The target is a DUF5069 domain-containing protein from Nitrospinaceae.

Target sequence: MQVLDLTKEYPRSPKDSMCGLVHIPRMIDKARAFREHKLGEYIFPCPLDKLVLNFMRVDEIEFADKAYALSETAFAEWLEDTLKIKSAAEKEFINRQILGRKPDNEDRLKYFVDIRNRIDPSRTDIITWVGLLDLEEGH

Starting nanobody, numbered sequentially along the chain: QVQLQESGGGLVQAGGSLRLSCAASGNLSSILRVGWYRQAPGKEREFVAAIDVFLGTNYADSVKGRFTISRDNAKNTVYLQMNSLKPEDTAVYYCASRSYGYWGQGTQVTVSS

The two are predicted to dock like this:
């Protein structure tokens, strides 16, 4: 199985989904890269990853073990089984929390605006952390 | 345009400590992730440590427990505290933000036995 080298490439968008849950494809890329020491400047688990892990009731070690050991198809099967007790409404709720996460204080807002303005100050429409990541990574 | 300048390198005995600084000429708070890298003669550049704006950190296995990366946006500086240094830590150390293509000039660290 090919492990994406995150010292050279970007992981998948935080908006990509698997089994009805956003962020999972990105977490797979980071977890695999973590296991092969190719994570580079990325962080696993980051705060958004932790929201997903908490929802799944799976810690980062088990997630990384599955992501590293399994093909994408087999991972999706494991994920579907892991999420079988979660309703579509529960998945939608956590998806909205992830996709809508914004700077929650003045210091974080300053960092957010500084980063956005360095990349493209005309993109004042970008107000969420996932949107900023897509802008930075060109997704 | 942002320039990064490393300082704090030098010659140190094995078991010693050194603190590297990476000063940004621009606004460090506008850079989401910053990392330290190193390159020994005849070897490929390798990742050492990274820190993001949320103070999340990542370390290469070879330096975990010995090196600590930190970030002071008010001083526009990223630090690498290196403890329990070994001869194999000898290299030119670079601070960088790979995603944006910002790289410093490098600072030499030499660890003698």
């Amino acid at each position: 199985m090919q492990v994406l080298d995150l010292t050279k490439e970007y992981p998948r968008s935080p908006k990509d989904s698997m089994c009805g849950l956003v962020h999972i494809p990105r977490m797979i890329d980071k977890a695999r890269a973590f296991r092969e020491h190719k994570l580079g400047e990325y962080i696993f688990p980051c705060p958004l990853d932790k929201l997903v892990l908490n929802f799944m009731r799976v810690d980062e070690i088990e997630f990384a073990d599955k992501a590293y050991a399994l093909s994408e198809t087999a991972f999706a099967e494991w994920l579907e089984d892991t999420l079988k007790i979660k309703s579509a409404a529960e998945k939608e709720f956590i998806n909205r929390q992830i996709l809508g996460r914004k700077p929650d204080n003045e210091d974080r807002l300053k960092y957010f605006v500084d980063i956005r303005n360095r990349i493209d100050p005309s993109r004042t429409d970008i107000i969420t952390w996932v949107g900023l990541l897509d802008l930075e990574e060109g997704h | 345009q942002v320039q990064l300048q490393e300082s704090g390198g030098g010659l140190v005995q094995a078991g010693g400590s050194l603190r590297l600084s990476c000063a940004a000429s621009g606004n460090l708070s506008s850079i989401l992730r910053v990392g330290w890298y190193r390159q020994a003669p005849g070897k490929e550049r390798e990742f050492v440590a990274a820190i993001d704006v949320f103070l999340g950190t990542n370390y290469a296995d070879s330096v975990k427990g010995r090196f600590t990366i930190s970030r002071d946006n008010a001083k526009n500086t990223v630090y690498l505290q290196m403890n329990s240094l070994k001869p194999e830590d000898t290299a030119v150390y670079y601070c960088a933000s790979r995603s944006y293509g910002y790289w410093g000039q490098g600072t030499q660290v030499t660890v003698s036995s």

The structures and binding changes described here are all computed, and none has been measured.

Step 1 makes two swaps in the nanobody, S29A in CDR1 and S99W in CDR3. S29 rests against the target's Y111 and hydrogen-bonds to its D114, while the backbone of S99 hydrogen-bonds to target Y10. The predicted verdict on the pair is greatly reduced binding, and the starting design remains the incumbent. The variant has no reliable pose. Alanine lacks the hydroxyl that bonds to D114, and tryptophan may be too bulky for its site, but either swap could be responsible.

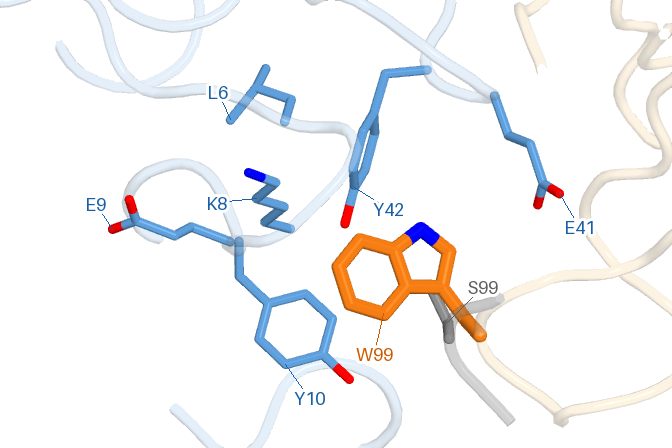
S99W near target Y10, E41 and Y42, with the old side chain in gray, the new one in orange and target residues in blue. Here and below, any dashes link polar atoms that lie close in one sampled model; some don't hold up in repeat predictions, and the text doesn't count them.

Step 2 combines S29R with A96I in CDR3. S29 has its contacts with target Y111 and D114, and A96 only grazes target E41. Basically, the pair pushes predicted binding downward, and it is dropped. Again the complex cannot be modelled with confidence. Arginine could in principle pair with D114, but it is much longer than serine and target K110 and R118 are nearby. Crowding by the isoleucine is another possible cause.

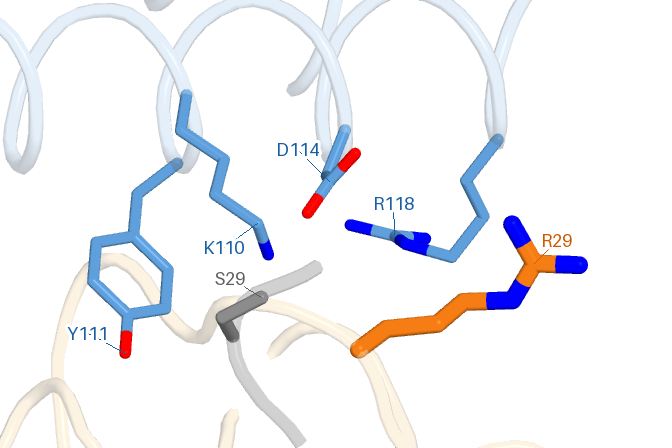
S29R with target K110, Y111, D114 and R118.

Step 3 is D52V, at a CDR2 residue that lightly brushes target I43. Predicted affinity for the D52V variant stays about the same, so the incumbent holds. Valine settles against I43, and the binder's F54 and L55 pick up target Y111 and P47. Meanwhile, binder N27 and R33 lose their hydrogen bonds to target D114 and Y42, L32 leaves target E136, and R33 comes close to the like-charged target R26. The nonpolar gains and these losses may simply cancel.

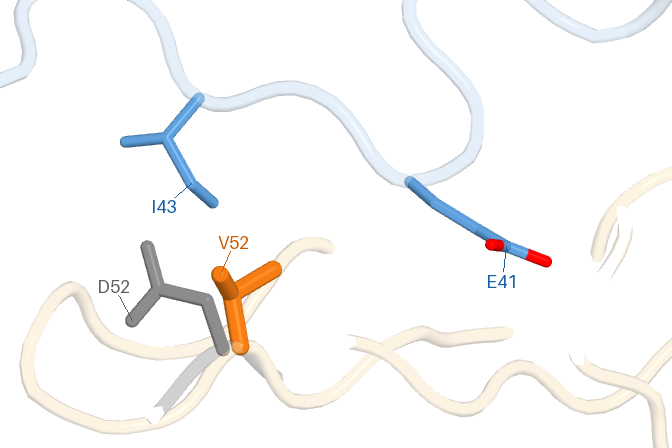
D52V with target E41 and I43.

Step 4 pairs A50I and F54W in CDR2. A50 lies against target E41, and F54 against target R108 and W129. The verdict on these swaps is sharply reduced binding in the prediction, and neither is kept. No dependable pose emerges. Both swaps enlarge a side chain that already touches the target, so overcrowding is plausible, though it cannot be pinned on either one.

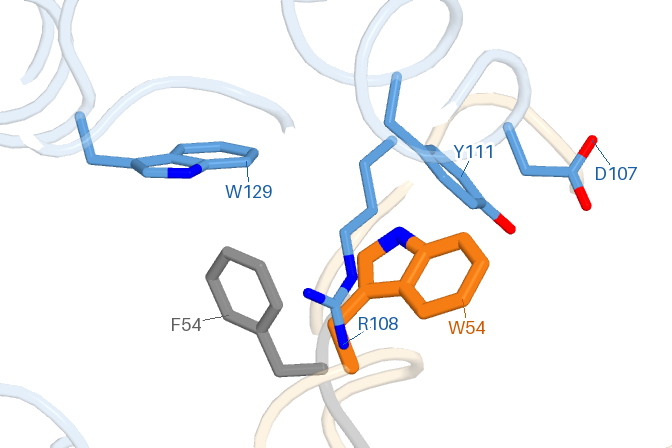
F54W among target D107, R108, Y111 and W129.

Step 5 is F54P alone, replacing the ring that meets target R108 and W129. Basically, F54P pushes computed binding far downward, and the incumbent stays. The placement of this variant is uncertain. Proline cannot reach as far as phenylalanine and also constrains the backbone, so the cost may come from lost contact, a distorted CDR2 or both.

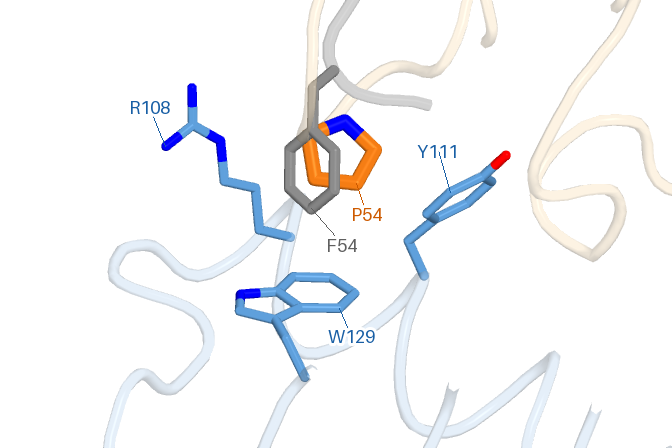
F54P with target R108, Y111 and W129.

Step 6 makes N27T in CDR1 and S97T in CDR3. N27 hydrogen-bonds to target D114, and S97 has only marginal contact with target E41. Predicted affinity for the double variant goes down, and it is set aside. There is no trustworthy pose to inspect. Threonine may be too short to replace the asparagine bond, or its branch may fit poorly at position 97.

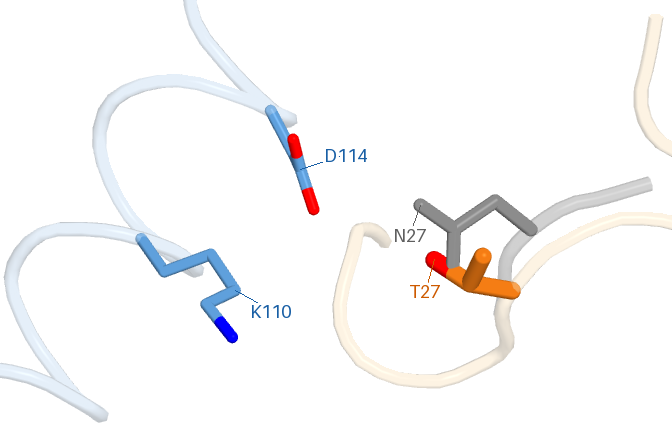
N27T with target K110 and D114.

Step 7 is V53I, at a CDR2 residue nestled against target Y111 and I115. The predicted verdict on V53I is improved binding, and the variant becomes the incumbent. I53 keeps the contact with Y111 but not with I115, and binder S99 now leans on target E136. A slightly longer hydrophobic side chain may fit the tyrosine better, although the contacts do not clearly explain the gain.

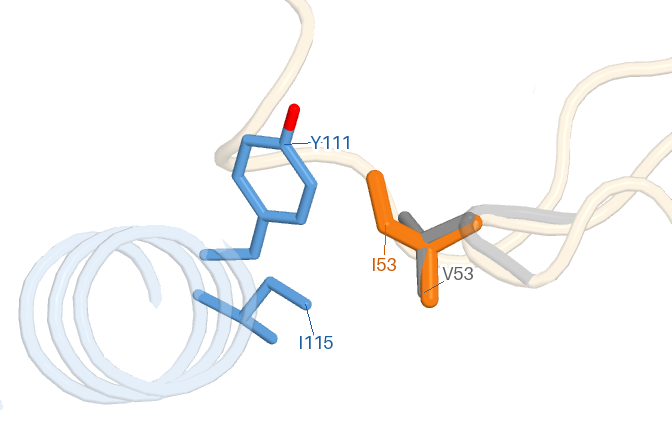
V53I with target Y111 and I115.

Step 8 is R98V in CDR3. R98 lies along the target's N-terminal loop from T7 to Y10, hydrogen-bonding to the backbone of T7 and K8, and its own backbone bonds to target E41. Basically, R98V pushes modelled binding downward, so arginine stays. Valine retains the backbone bond and touches E41, but all of this position's contact with the N-terminal loop disappears, as does the contact of binder S99 with target E136. Holding that loop probably takes a long side chain that can donate hydrogen bonds to backbone carbonyls.

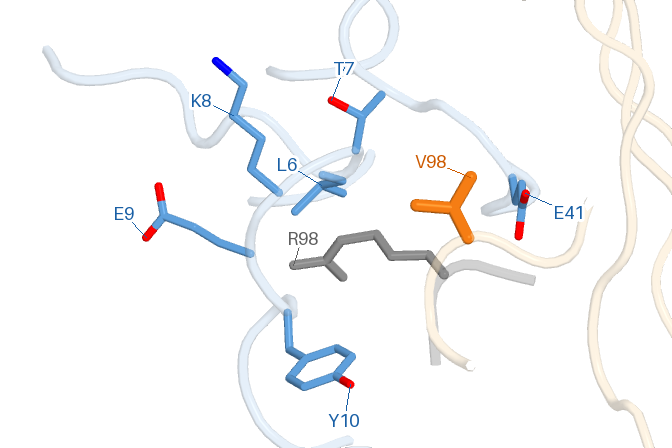
R98V with target L6 through Y10 and E41.

Step 9 is Y100N in CDR3, where the tyrosine lies against target R118 and hydrogen-bonds to it. Predicted affinity for the Y100N variant stays roughly the same, and the swap is not adopted here. Asparagine preserves the hydrogen bond without the ring's packing, and binder S99 regains its backbone bond to target Y10. The aromatic ring appears to be dispensable.

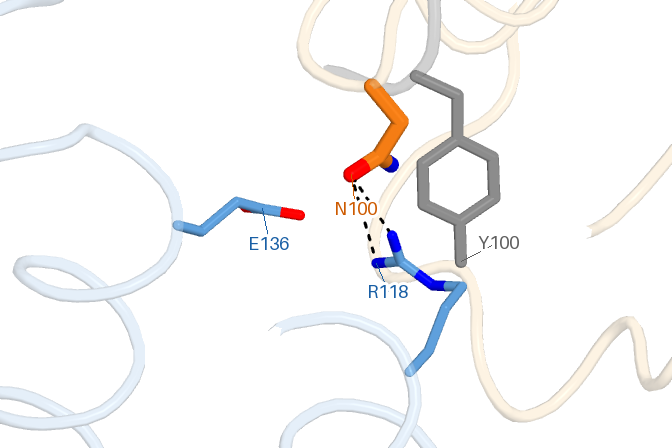
Y100N with target R118 and E136.

Step 10 is Y100D, replacing the same tyrosine beside target R118. The verdict on Y100D is reduced binding as modelled, and the incumbent is unchanged. Aspartate touches R118 and forms a salt bridge with it, but also sits close to target E136. Since the similarly sized, neutral asparagine is tolerated, repulsion from E136 probably outweighs the new bridge. A charge has to suit all its neighbors.

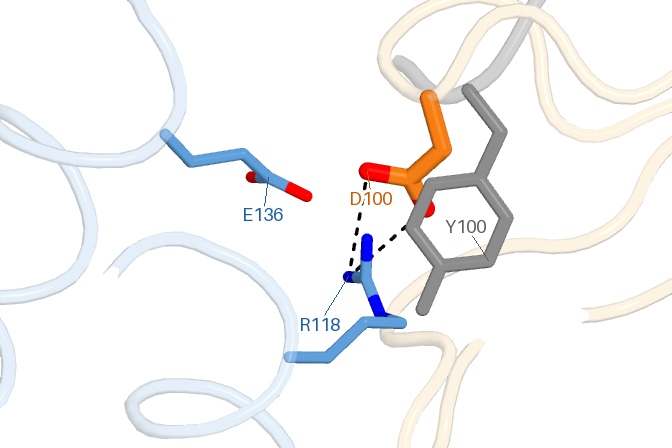
Y100D with target R118 and E136.

Step 11 is I31D, at a CDR1 residue in only glancing contact with target I115 and R118. Basically, I31D pushes predicted binding steeply downward, and it is discarded. The variant yields no credible pose. The nearby target surface is largely hydrophobic, including F112, I115, W129 and L132, and would be a costly place to bury a carboxylate. The isoleucine may also support the shape of CDR1.

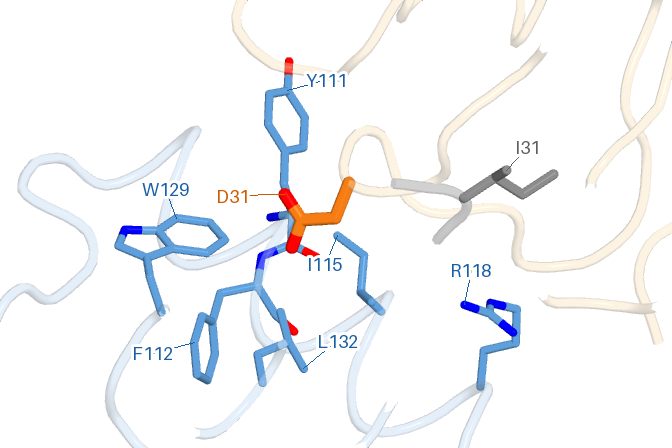
I31D, laid onto the earlier design's pose, with target Y111, F112, I115, R118, W129 and L132.

Step 12 is F54M, again at the ring that contacts target R108 and W129. Predicted affinity for the F54M variant goes down a long way, so phenylalanine stays. Methionine keeps W129 and reaches target P47 but loses R108. Elsewhere, binder D52 gains target I43 and S99 loses target E136. Together with F54P, this suggests that hydrophobicity alone is not enough, and that the site favors a flat aromatic face against the arginine and tryptophan.

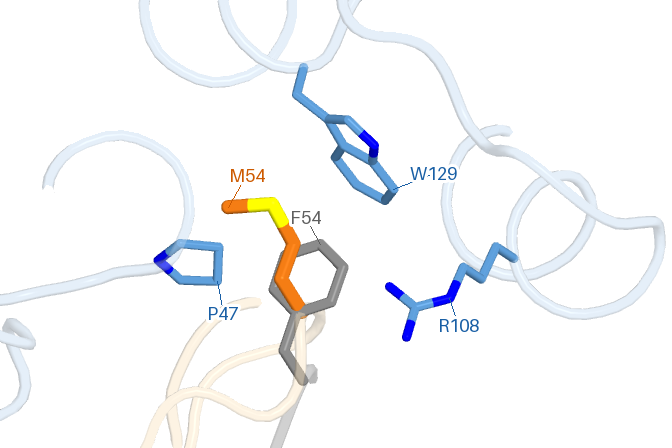
F54M with target P47, R108 and W129.

Step 13 combines S99L and Y100N. In the incumbent, S99 touches and hydrogen-bonds to target E136, and Y100 does the same with target R118. The computed verdict on the pair is improved binding, and both swaps join V53I in the new incumbent. L99 tucks against target Y10 and Y42, and N100 hydrogen-bonds to R118 and E136. Binder D52 gains target I43, while R33 and R98 give up hydrogen bonds to target Y42 and K8, and R33 nears target R26. Y100N alone made little difference, which points to leucine's contact with the tyrosines, though the swaps may work together.

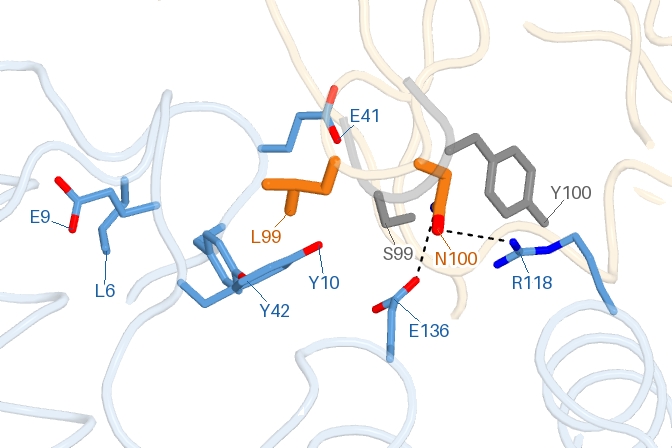
S99L and Y100N with target Y10, E41, Y42, R118 and E136.

Step 14 is N100R, replacing the asparagine that hydrogen-bonds to target R118 and E136. Basically, N100R pushes predicted binding upward, and it is carried forward. Arginine gives up those bonds and lies against target I119. Binder V2 now touches target R118, S30 bonds to R118 through its side chain instead of its backbone, and F47 gains target E41, while L99 leaves Y10 and Y42. The longer reach and the rearrangement around R118 may explain the gain. A positive charge near E136 would also fit the Y100D result, but R100 shows no salt bridge.

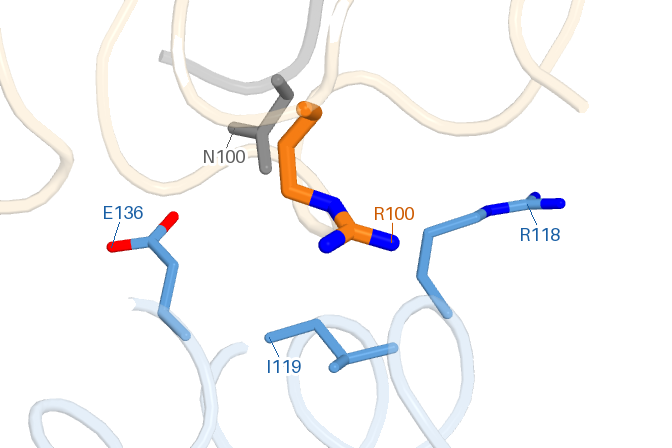
N100R with target R118, I119 and E136.

Step 15 is Y102P, at the end of CDR3, where the tyrosine only skims target R118. Predicted affinity for the Y102P variant goes down sharply, and the incumbent stands. The variant cannot be placed reliably on the target. So faint a contact hardly explains the loss, and the likelier cause is that proline disturbs the base of the loop.

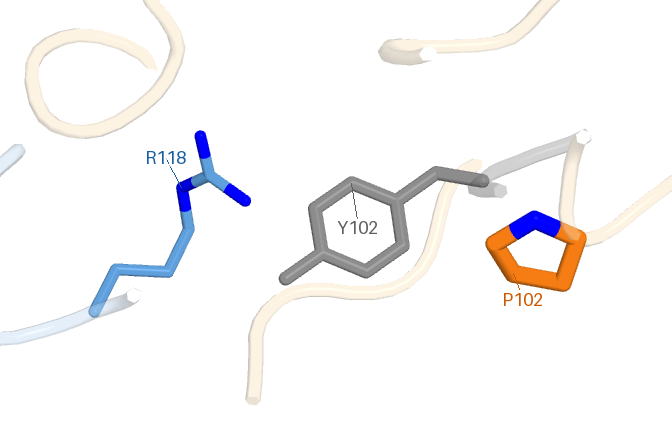
Y102P with target R118.

Step 16 pairs S30P in CDR1 with Y102G. S30 sits against target D114 and R118 and hydrogen-bonds to R118, which Y102 just brushes. The predicted verdict on the pair is much reduced binding, and neither swap is retained. P30 touches R118 without the hydrogen bond, G102 makes no consistent contact, and the nanobody shifts on the target. Binder L32 gains target I119, and I53 gains target L132 and a backbone bond to Y111. However, binder V2, N27 and S29 lose contacts with target R118, D114 and Y111, respectively. CDR1 seems to slip from its place along the helix, and either swap could contribute.

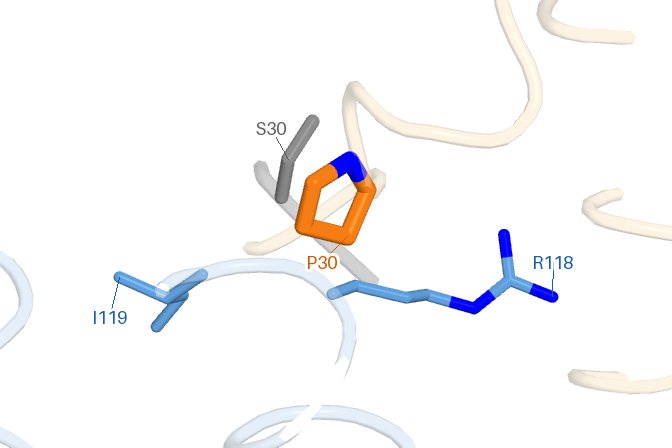
S30P, with the old binder laid onto the new pose, beside target R118 and I119.

Step 17 is R33Y in CDR1. R33 rests against target E41 and Y42 and forms salt bridges with E136 and E137, despite the like-charged target R26 nearby. Basically, R33Y pushes modelled binding far downward, so arginine is kept. Tyrosine holds E41 and Y42 and adds target I43, and binder L99 returns to target Y10 and Y42. But the salt bridges vanish, and binder L32, F47 and N73 lose target E136, E41 and Y111, respectively. The charge pairing is probably worth more than the added packing or the relief from R26.

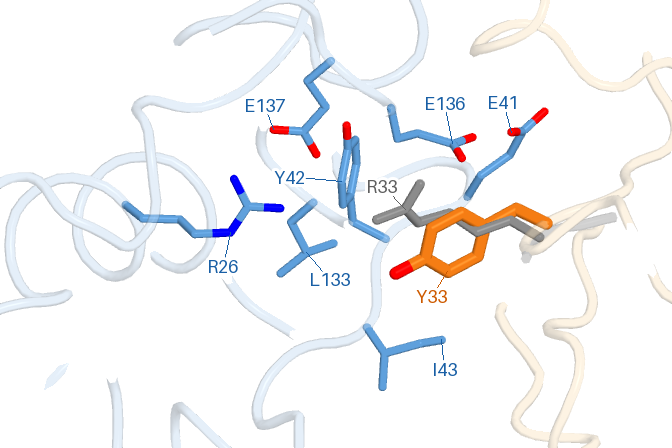
R33Y with target R26, E41, Y42, I43, E136 and E137.

The best design is the incumbent from step 14, which differs from the start by V53I, S99L and Y100R. It is predicted to bind far better than the start, and its interface is modelled with confidence.

Final sequence: QVQLQESGGGLVQAGGSLRLSCAASGNLSSILRVGWYRQAPGKEREFVAAIDIFLGTNYADSVKGRFTISRDNAKNTVYLQMNSLKPEDTAVYYCASRLRGYWGQGTQVTVSS

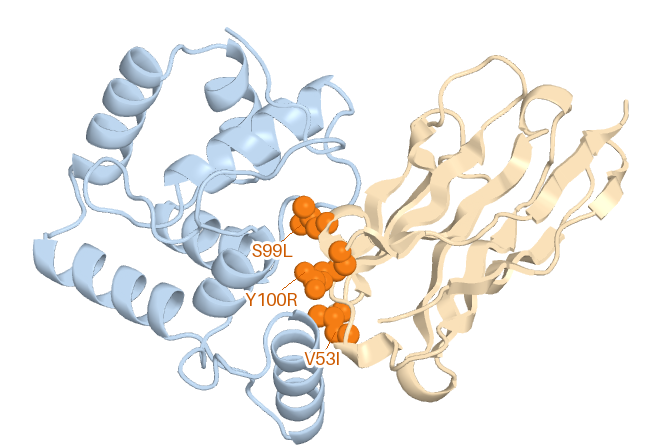
The final complex, with the target in pale blue, the binder in pale orange and the side chains that differ from the start as orange spheres.

The predictions favor a binder with arginine at 33 to pair with target E136 and E137, arginine at 98 to grip the backbone from target L6 to E9, and phenylalanine at 54 against target P47, R108 and W129. The binder's polar N27, S29 and S30 line the target helix at Y111, D114 and R118 and look worth keeping, although they were only changed in paired swaps. Binder Y37, F47, A50 and N58 cover the target loop around G40 and E41.

The predicted gains come with isoleucine at 53, leucine at 99 and a long, positive arginine at 100 that reaches target I119. The first two are less well explained in the final model, where I53 has no clear target contact and L99 rests against target E136. The predictions disfavor negative charge at 31 or 100, proline at 54 or 102, methionine at 54, and trading the arginines at 33 or 98 for uncharged packing. Even residues with little target contact, such as I31 and Y102, can be costly to replace.